Scientist: The target is UPF0235 protein DMR_21810 from Desulfovibrionaceae: MARQASAQCVSPATGPASGDADRPVFVAPAGDGAWTLRVAVTPGGAKDALAGLAEDRLRVRLRAKAVEGQANAALTDFVARCLGVKPRQVRIISGEKSRKKTLRIETESEPDWPRAAGTGCD

The starting minibinder is: NSESEEVSEEEREEAYEYAKEIAEAFFERNPDSIDEDALDELLDEVEEKFGESPKYKRIYEQIEEEIDYFAVYFLLKRKEEYERRRRR

Modelled complex:
Amino acid sequence: MARQASAQCVSPATGPASGDADRPVFVAPAGDGAWTLRVAVTPGGAKDALAGLAEDRLRVRLRAKAVEGQANAALTDFVARCLGVKPRQVRIISGEKSRKKTLRIETESEPDWPRAAGTGCD
Amino acid sequence: NSESEEVSEEEREEAYEYAKEIAEAFFERNPDSIDEDALDELLDEVEEKFGESPKYKRIYEQIEEEIDYFAVYFLLKRKEEYERRRRR
């Protein structure tokens, strides 16, 4: 299951040439084994969960409160777990004070991106 | 001190009252439907309403998460009180 994961990126149409169309709208390549992931965070949820698409952003619900960056750490930990990467591979690169954030994911192979509709980890 | 560069305590109070008004109105429209999707909808409305006023837009841009978390906190507290009353 951990190999190149290209099978999940390929389930659409006919070939790798449609890669941009096959990636979720909230993901973009950032070059050199890096990706950006745009999220919209909602605090106060019953548990950490992915909650579909909010415009062009992956909706992420967190239990954590926004106390001196605790929500940001919870976000990066949760996203890392969803993608099967280490927390240090996930960083917030914009929107640290906003619910609309952009994360940078550094990984050698393209992760299995979550689908927009509530397919969360755990 | 850099107090002139931050949102004042009075401005915070104003923003909190406005967020409370938005959340209260939101709750009253949907008292039985406050689920996790409702939290997302509340925050979209908070952003929209704060953006409609130049004063609130400036405040929101500086303390956005603080306002968002307060709105959610208030809505959830209102929901809890509503559910407690129905149990009695």
């Amino acid at each position: 299951m951990a190999r190149q994961a290209s099978a999940q990126c390929v389930s659409p149409a006919t070939g790798p040439a449609s890669g941009d169309a096959d990636r979720p709208v909230f993901v973009a390549p950032a070059g050199d084994g890096a990706w950006t992931l745009r999220v919209a965070v909602t605090p106060g949820g019953a548990k950490d969960a992915l909650a579909g698409l909010a415009e062009d952003r992956l909706r992420v619900r967190l239990r954590a409160k926004a106390v001196e960056g605790q929500a940001n750490a919870a976000l990066t930990d949760f996203v890392a777990r969803c993608l099967g990467v280490k927390p240090r591979q996930v960083r917030i690169i914009s929107g640290e004070k906003s619910r609309k954030k952009t994360l940078r994911i550094e990984t050698e192979s393209e992760p299995d991106w979550p689908r927009a509709a509530g397919t969360g980890c755990d | 001190n850099s107090e002139s560069e931050e949102v004042s305590e009075e401005e915070r109070e104003e923003a909190y009252e406005y967020a409370k008004e938005i959340a209260e109105a939101f709750f009253e429209r949907n008292p039985d439907s406050i689920d996790e999707d409702a939290l997302d909808e509340l925050l979209d409305e908070v952003e929209e309403k704060f953006g409609e006023s130049p004063k609130y837009k400036r405040i929101y841009e500086q303390i956005e998460e603080e306002i968002d978390y307060f709105a959610v906190y208030f809505l959830l507290k209102r929901k809890e009180e509503y559910e407690r009353r129905r149990r009695r």

All structures and binding outcomes here are computed predictions, not measurements.

Binder L39 grazes target T42 through G45, while binder E65 contacts target K97 and S98 and salt-bridges K101. What happens to predicted affinity with L39F/E65K?

Colleague: Predicted affinity falls, and no reliable binding arrangement emerges. The target's lysines may repel the new one, though the replacements aren't separated.

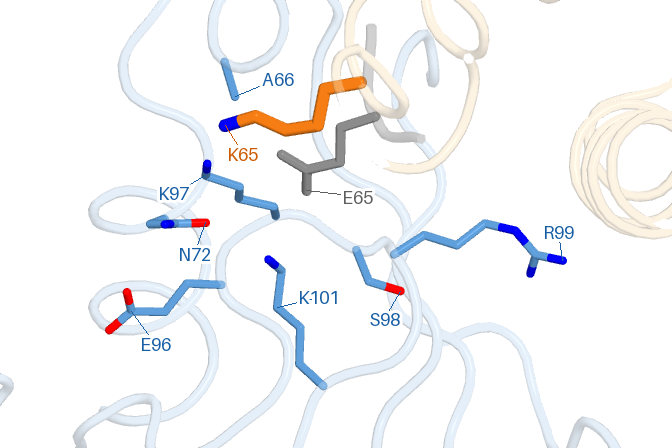
E65K near target K97 and K101, with the old side chain gray, the new one orange and target residues blue. Dashes in these pictures mark polar contacts in a single prediction; the text goes by what most predictions agree on, which may be fewer bonds.

Scientist: Binder D44 and D68 both salt-bridge target R99, and binder E65 adjoins target K97. True or false: D44E/E65M/D68A and the start are predicted to bind about equally.

Colleague: False; it is predicted to bind better and becomes the parent sequence. Binder E44 pairs with target R59, M65 and A68 rest against target P43 and R99, and binder E64 gains a salt bridge to that arginine. Nonpolar packing around the proline may outweigh some contacts lost by binder E36.

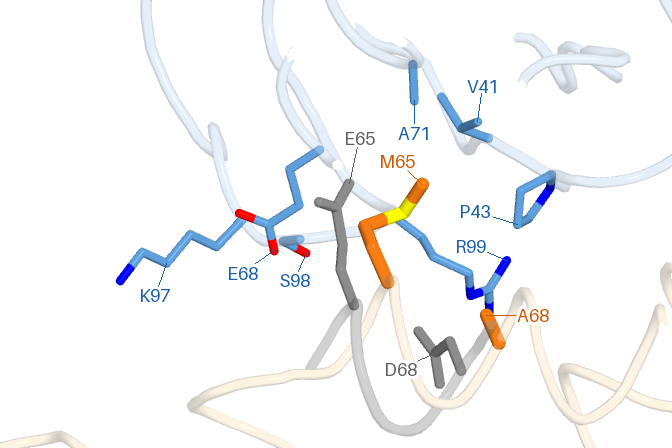
E65M/D68A near target P43, S98 and R99.

Scientist: Binder E36 touches target R61. Binder E64 hydrogen-bonds to target S98 and the R99 backbone. Would E36Q/E64L be expected to outperform the parent sequence?

Colleague: No, it is predicted to underperform badly, with no dependable placement. Leucine's side chain cannot make those hydrogen bonds, and both replacements remove negative charge near target arginines, which probably hurts.

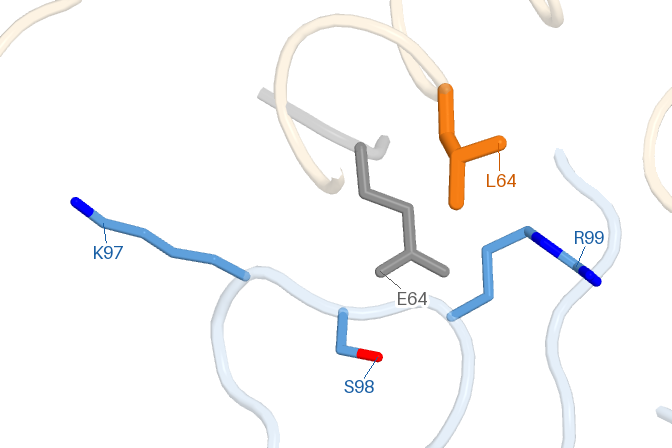
E64L overlaid on the parent's pose, near target S98 and R99.

Scientist: Binder L43 lies against target T42 and R99, E64 pairs with target R99, and E66 skims target A66. What's the verdict on L43Y/E64R/E66Q?

Colleague: Unfavorable: much weaker predicted binding, with uncertain docking. Charge repulsion between binder R64 and target R99 is one plausible cause.

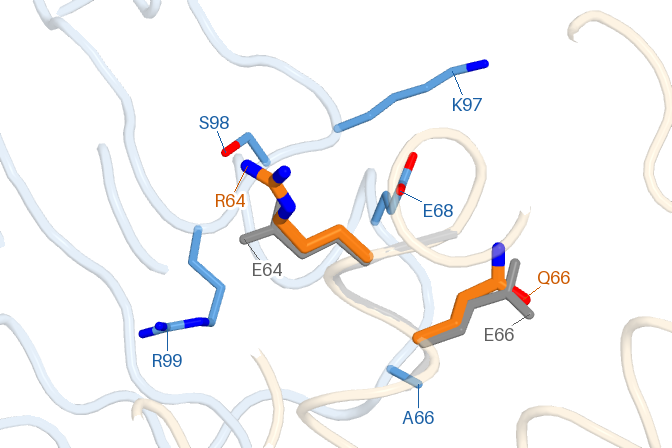
E64R/E66Q overlaid on the parent's pose, near target A66 and R99.

Scientist: E64I/L76E changes the binder glutamate facing target S98 and a leucine just reaching target G44. Does it weaken predicted binding?

Colleague: Yes, greatly, and the modelled complex is unreliable. Isoleucine lacks glutamate's polar group and suits helices less well; either could contribute.

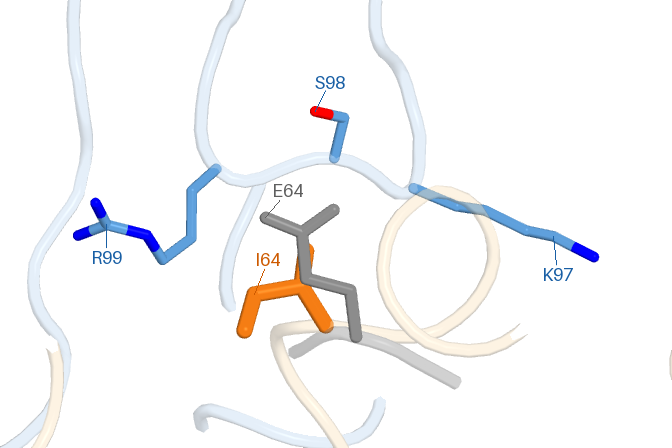
E64I near target K97, S98 and R99.

Scientist: Binder A68 nestles against target P43 and R99, with E64 at target S98 and L76 near target G44. How does affinity respond to E64L/A68F/L76F?

Colleague: Predicted affinity falls sharply, leaving no trustworthy pose. Besides the loss of binder E64, phenylalanine may be too large for alanine's space.

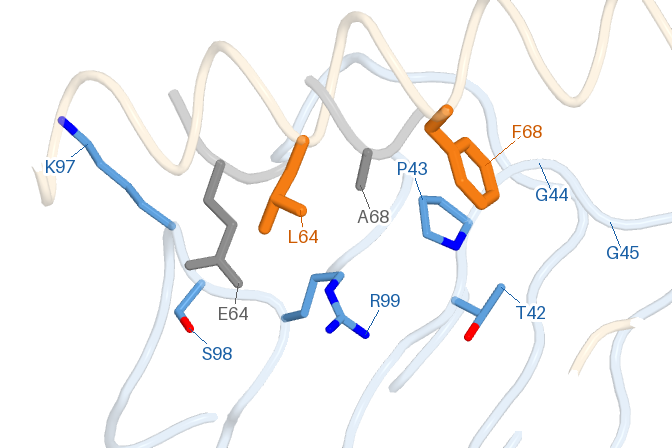
A68F/E64L overlaid on the parent's pose, near target P43 and R99.

Scientist: Binder D40 hydrogen-bonds to target T42 and salt-bridges R59 and R61; binder E44 also pairs with target R59. Is D40W/E44D predicted to match the parent sequence?

Colleague: No, it is predicted to bind worse. Binder W40 spreads across target A40 through T42, R59 and V60, while binder D44 switches to target R99. Broader packing apparently doesn't repay the lost polar bonds.

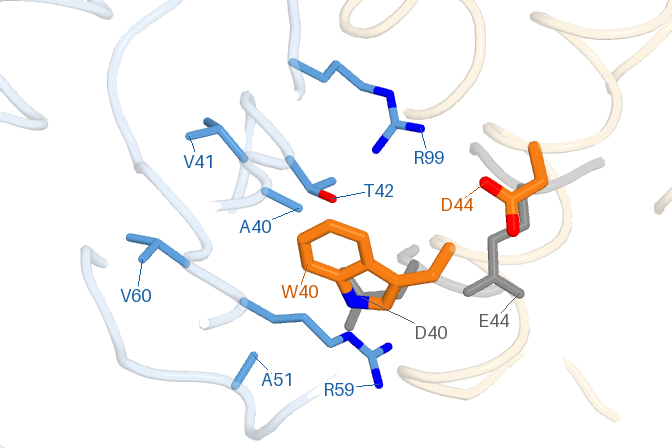
D40W/E44D near target T42, R59 and R99.

Scientist: D40E/E44L/V72A changes those same binder acids at target R59, plus a valine touching target G44. True or false: it should outperform the parent sequence.

Colleague: False; predicted binding is far weaker. Binder E40 keeps its salt bridges but loses the hydrogen bond to target T42, L44 has no lasting partner, and A72 only brushes target P43. These losses may add up.

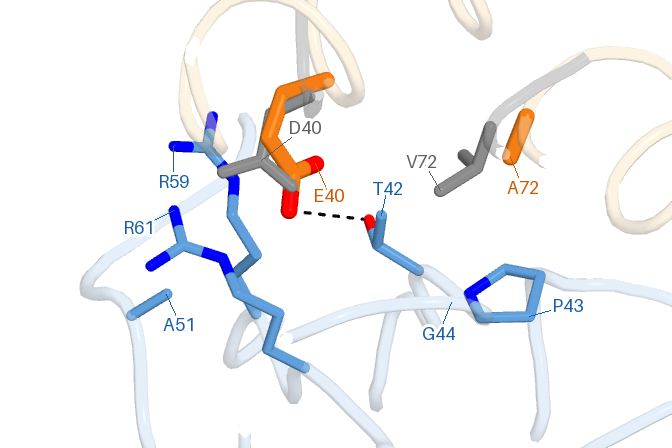
D40E/V72A near target T42, P43, R59 and R61.

Scientist: Binder E36 meets target R61, L43 meets target T42 and R99, and M65 covers target P43, S98 and R99. Your verdict on E36Q/L43F/M65D?

Colleague: Unfavorable: far weaker predicted binding, without a settled arrangement. Short, charged aspartate probably cannot reproduce methionine's packing, though the other replacements may matter too.

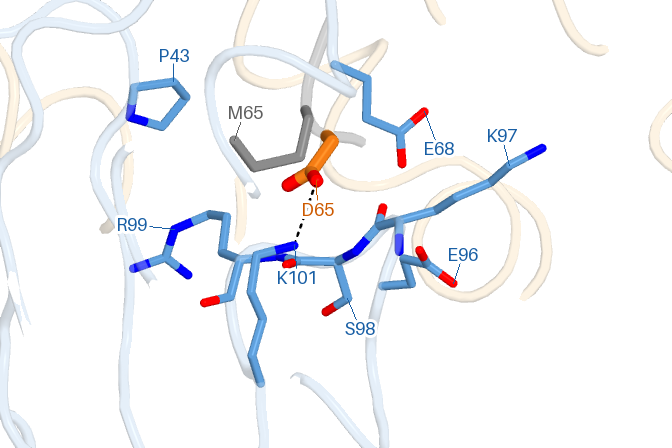
M65D near target P43, S98 and R99.

Scientist: Binder D37 and E44 salt-bridge target R61 and R59 respectively, and binder L39 grazes target T42 and G45. Is D37E/L39Y/E44D expected to bind more weakly?

Colleague: Yes, predicted binding is weaker. Binder E37 loses its salt bridge, Y39 makes only glancing contact, and D44 again turns to target R99. Glutamate's extra length at binder position 44 may help it reach target R59.

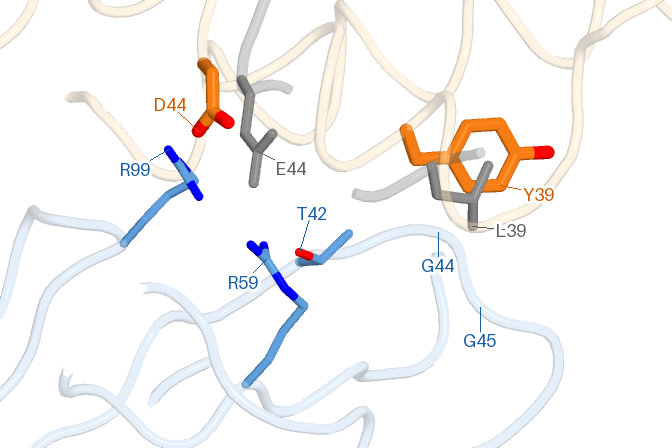
E44D/L39Y near target T42, R59 and R99.

Scientist: Binder E36, M65 and V72 touch target R61, P43 and G44 respectively. What does E36K/M65L/V72L do to affinity?

Colleague: Predicted affinity drops steeply, and the placement is doubtful. Lysine beside target R61 suggests repulsion, and the leucines may also fit poorly.

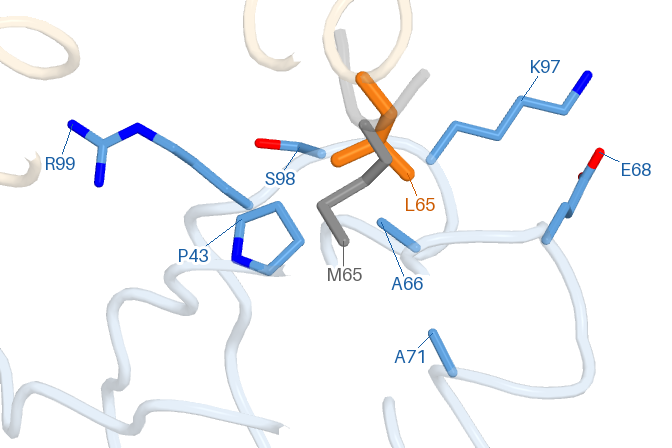
M65L near target P43, A66 and R99.

Scientist: Binder Y69 lies across target P43, G44, K65 and A66, while binder L43 and E64 contact target R99. True or false: L43Q/E64W/Y69T ties with the parent sequence.

Colleague: False; it is predicted to bind far worse, with no clear docking. Threonine probably covers less surface than tyrosine, and binder E64 is lost again.

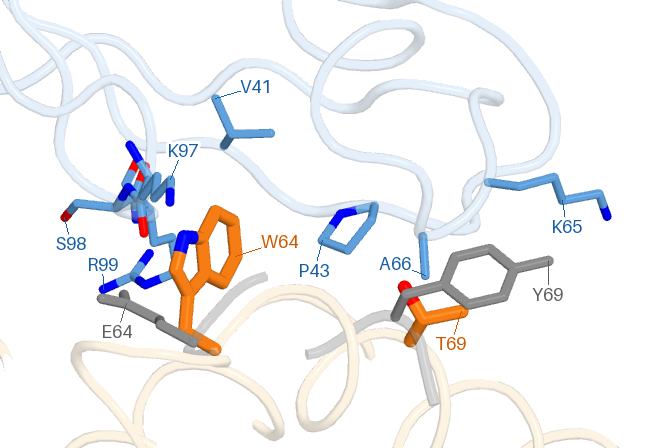
E64W/Y69T near target P43, A66 and S98.

Scientist: E64Y/A68Y/Y69N replaces the binder glutamate at target S98 and the alanine and tyrosine at target P43. Would it beat the parent sequence?

Colleague: No, predicted binding is far poorer, and the geometry is unresolved. Tyrosine may crowd binder position 68 while the other replacements remove useful contacts.

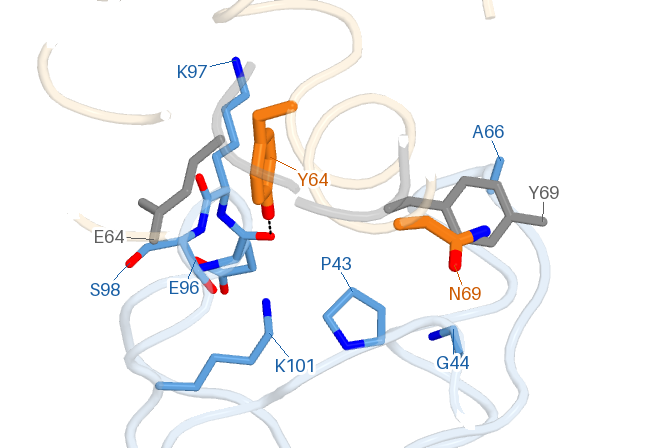
E64Y/Y69N near target P43, A66 and S98.

Scientist: Binder D37 pairs with target R61, and binder L76 skims target G44. What's the verdict on D37E/L76K?

Colleague: Favorable: stronger predicted binding, making this the parent sequence. Binder K76 hydrogen-bonds to the target G44 backbone, and binder E36 regains a hydrogen bond to the target A46 backbone. Binder E37 scarcely reaches target R61, so lysine's ability to donate a hydrogen bond seems the likelier benefit, though it isn't isolated.

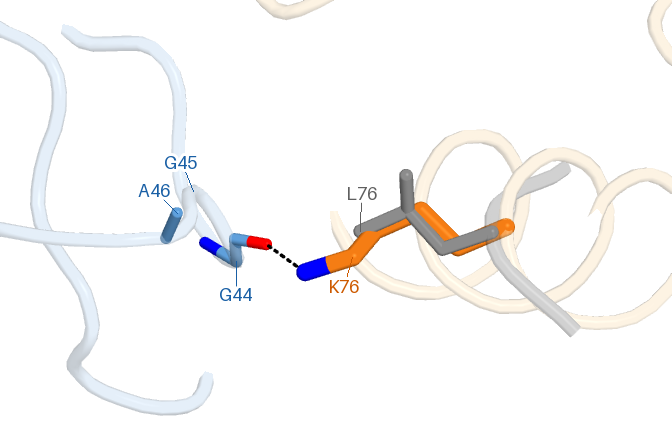
L76K near target G44, G45 and A46.

Scientist: Binder loop residues N30 and S53 have no regular target contact. Does N30H/S53D weaken predicted binding?

Colleague: Not weaker, just about equivalent in the predictions, so the parent sequence stays. Neither new residue engages the target, which probably explains the tie.

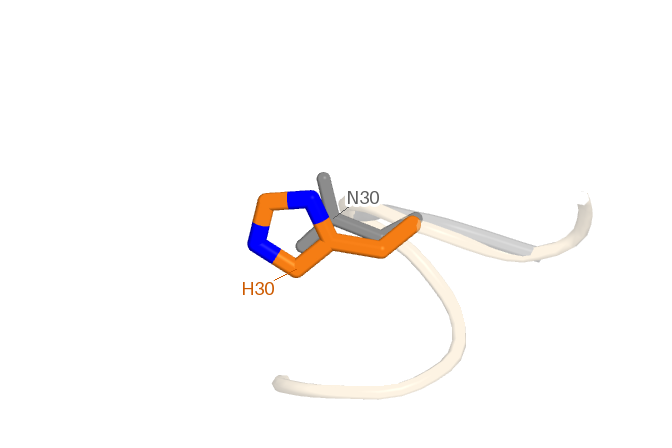
N30H, with no target residue close enough to draw.

Scientist: Binder D40 bonds with target T42, R59 and R61, and binder E66 brushes target A66. What happens to affinity with D40N/E66Q?

Colleague: Predicted affinity falls a long way. Binder N40 keeps the hydrogen bond to target T42 but loses the salt bridges, binder E36 lets go of target A46, and binder Q66 remains peripheral. Since asparagine is nearly aspartate's shape, the missing charge is the leading suspect.

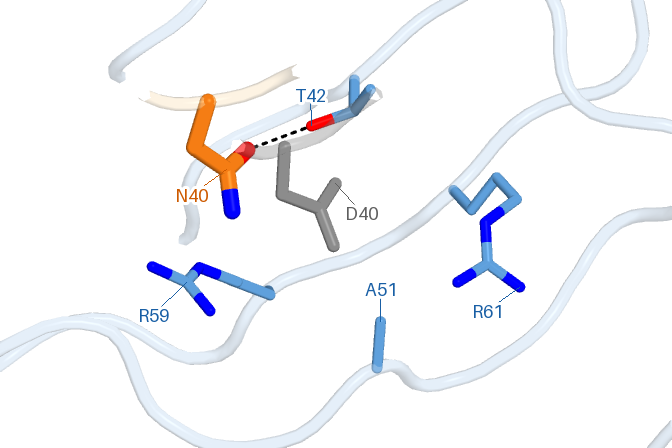
D40N near target T42, R59 and R61.

Scientist: Binder F50 and Y73 lack steady target contacts, and binder Q62 just reaches target K97. True or false: F50M/Q62N/Y73M leaves predicted binding about equal.

Colleague: False; it is predicted to bind better and becomes the parent sequence. None of the new residues consistently touches the target, and binder E64 loses its salt bridge to target R99, so the contacts don't explain the gain.

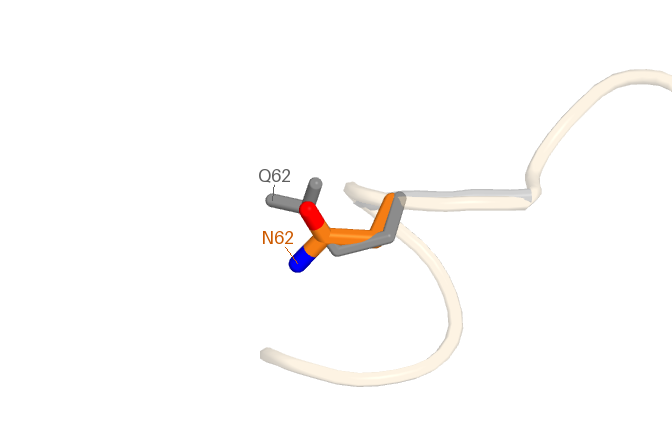
Q62N, with no target residue close enough to draw.

Scientist: Binder L39 grazes target T42, G44 and G45, and binder E64 still hydrogen-bonds to target S98 and R99. Would L39Y/E64M outperform the parent sequence?

Colleague: No, it is predicted to bind far worse. Binder Y39 stays marginal, while M64 still lies against target S98 and R99 but makes no hydrogen bonds. Packing alone seems insufficient there.

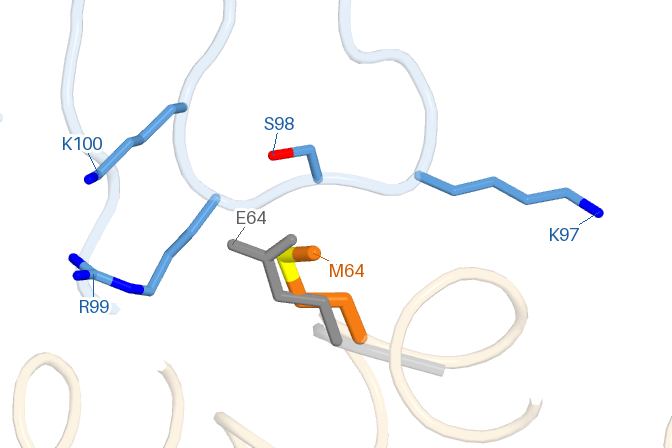
E64M near target S98 and R99.

Scientist: Which design is best overall?

Colleague: The one carrying D37E/D44E/F50M/Q62N/E65M/D68A/Y73M/L76K, which has a confidently modelled interface and far better predicted binding than the start: NSESEEVSEEEREEAYEYAKEIAEAFFERNPDSIDEEALDELLEEVEEKMGESPKYKRIYENIEMEIAYFAVMFLKKRKEEYERRRRR

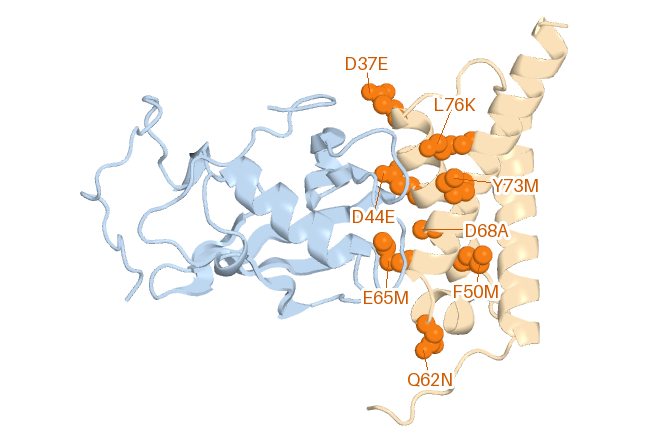
The final complex, with the target pale blue, the binder pale orange and side chains that differ from the start as orange spheres.

Scientist: What does this target want from a binder?

Colleague: The predictions favor acids facing its basic residues and snug packing around target P43. On the binder's second helix, D40 engages target T42, R59 and R61, E44 pairs with target R59, E47 pairs with target R99 and K100, and E36 reaches the target A46 backbone. On the fourth helix, E64 hydrogen-bonds to target S98 and R99, and K76 to target G44. The binder's packing comes from nonpolar L43 and V72, flexible M65, small A68 and aromatic Y69.

The predictions argue against replacing binder D40 or E64, shortening E44, enlarging A68, or putting positive charge at 36, 64 or 65. Because every design combines replacements, these preferences for single positions remain inferences.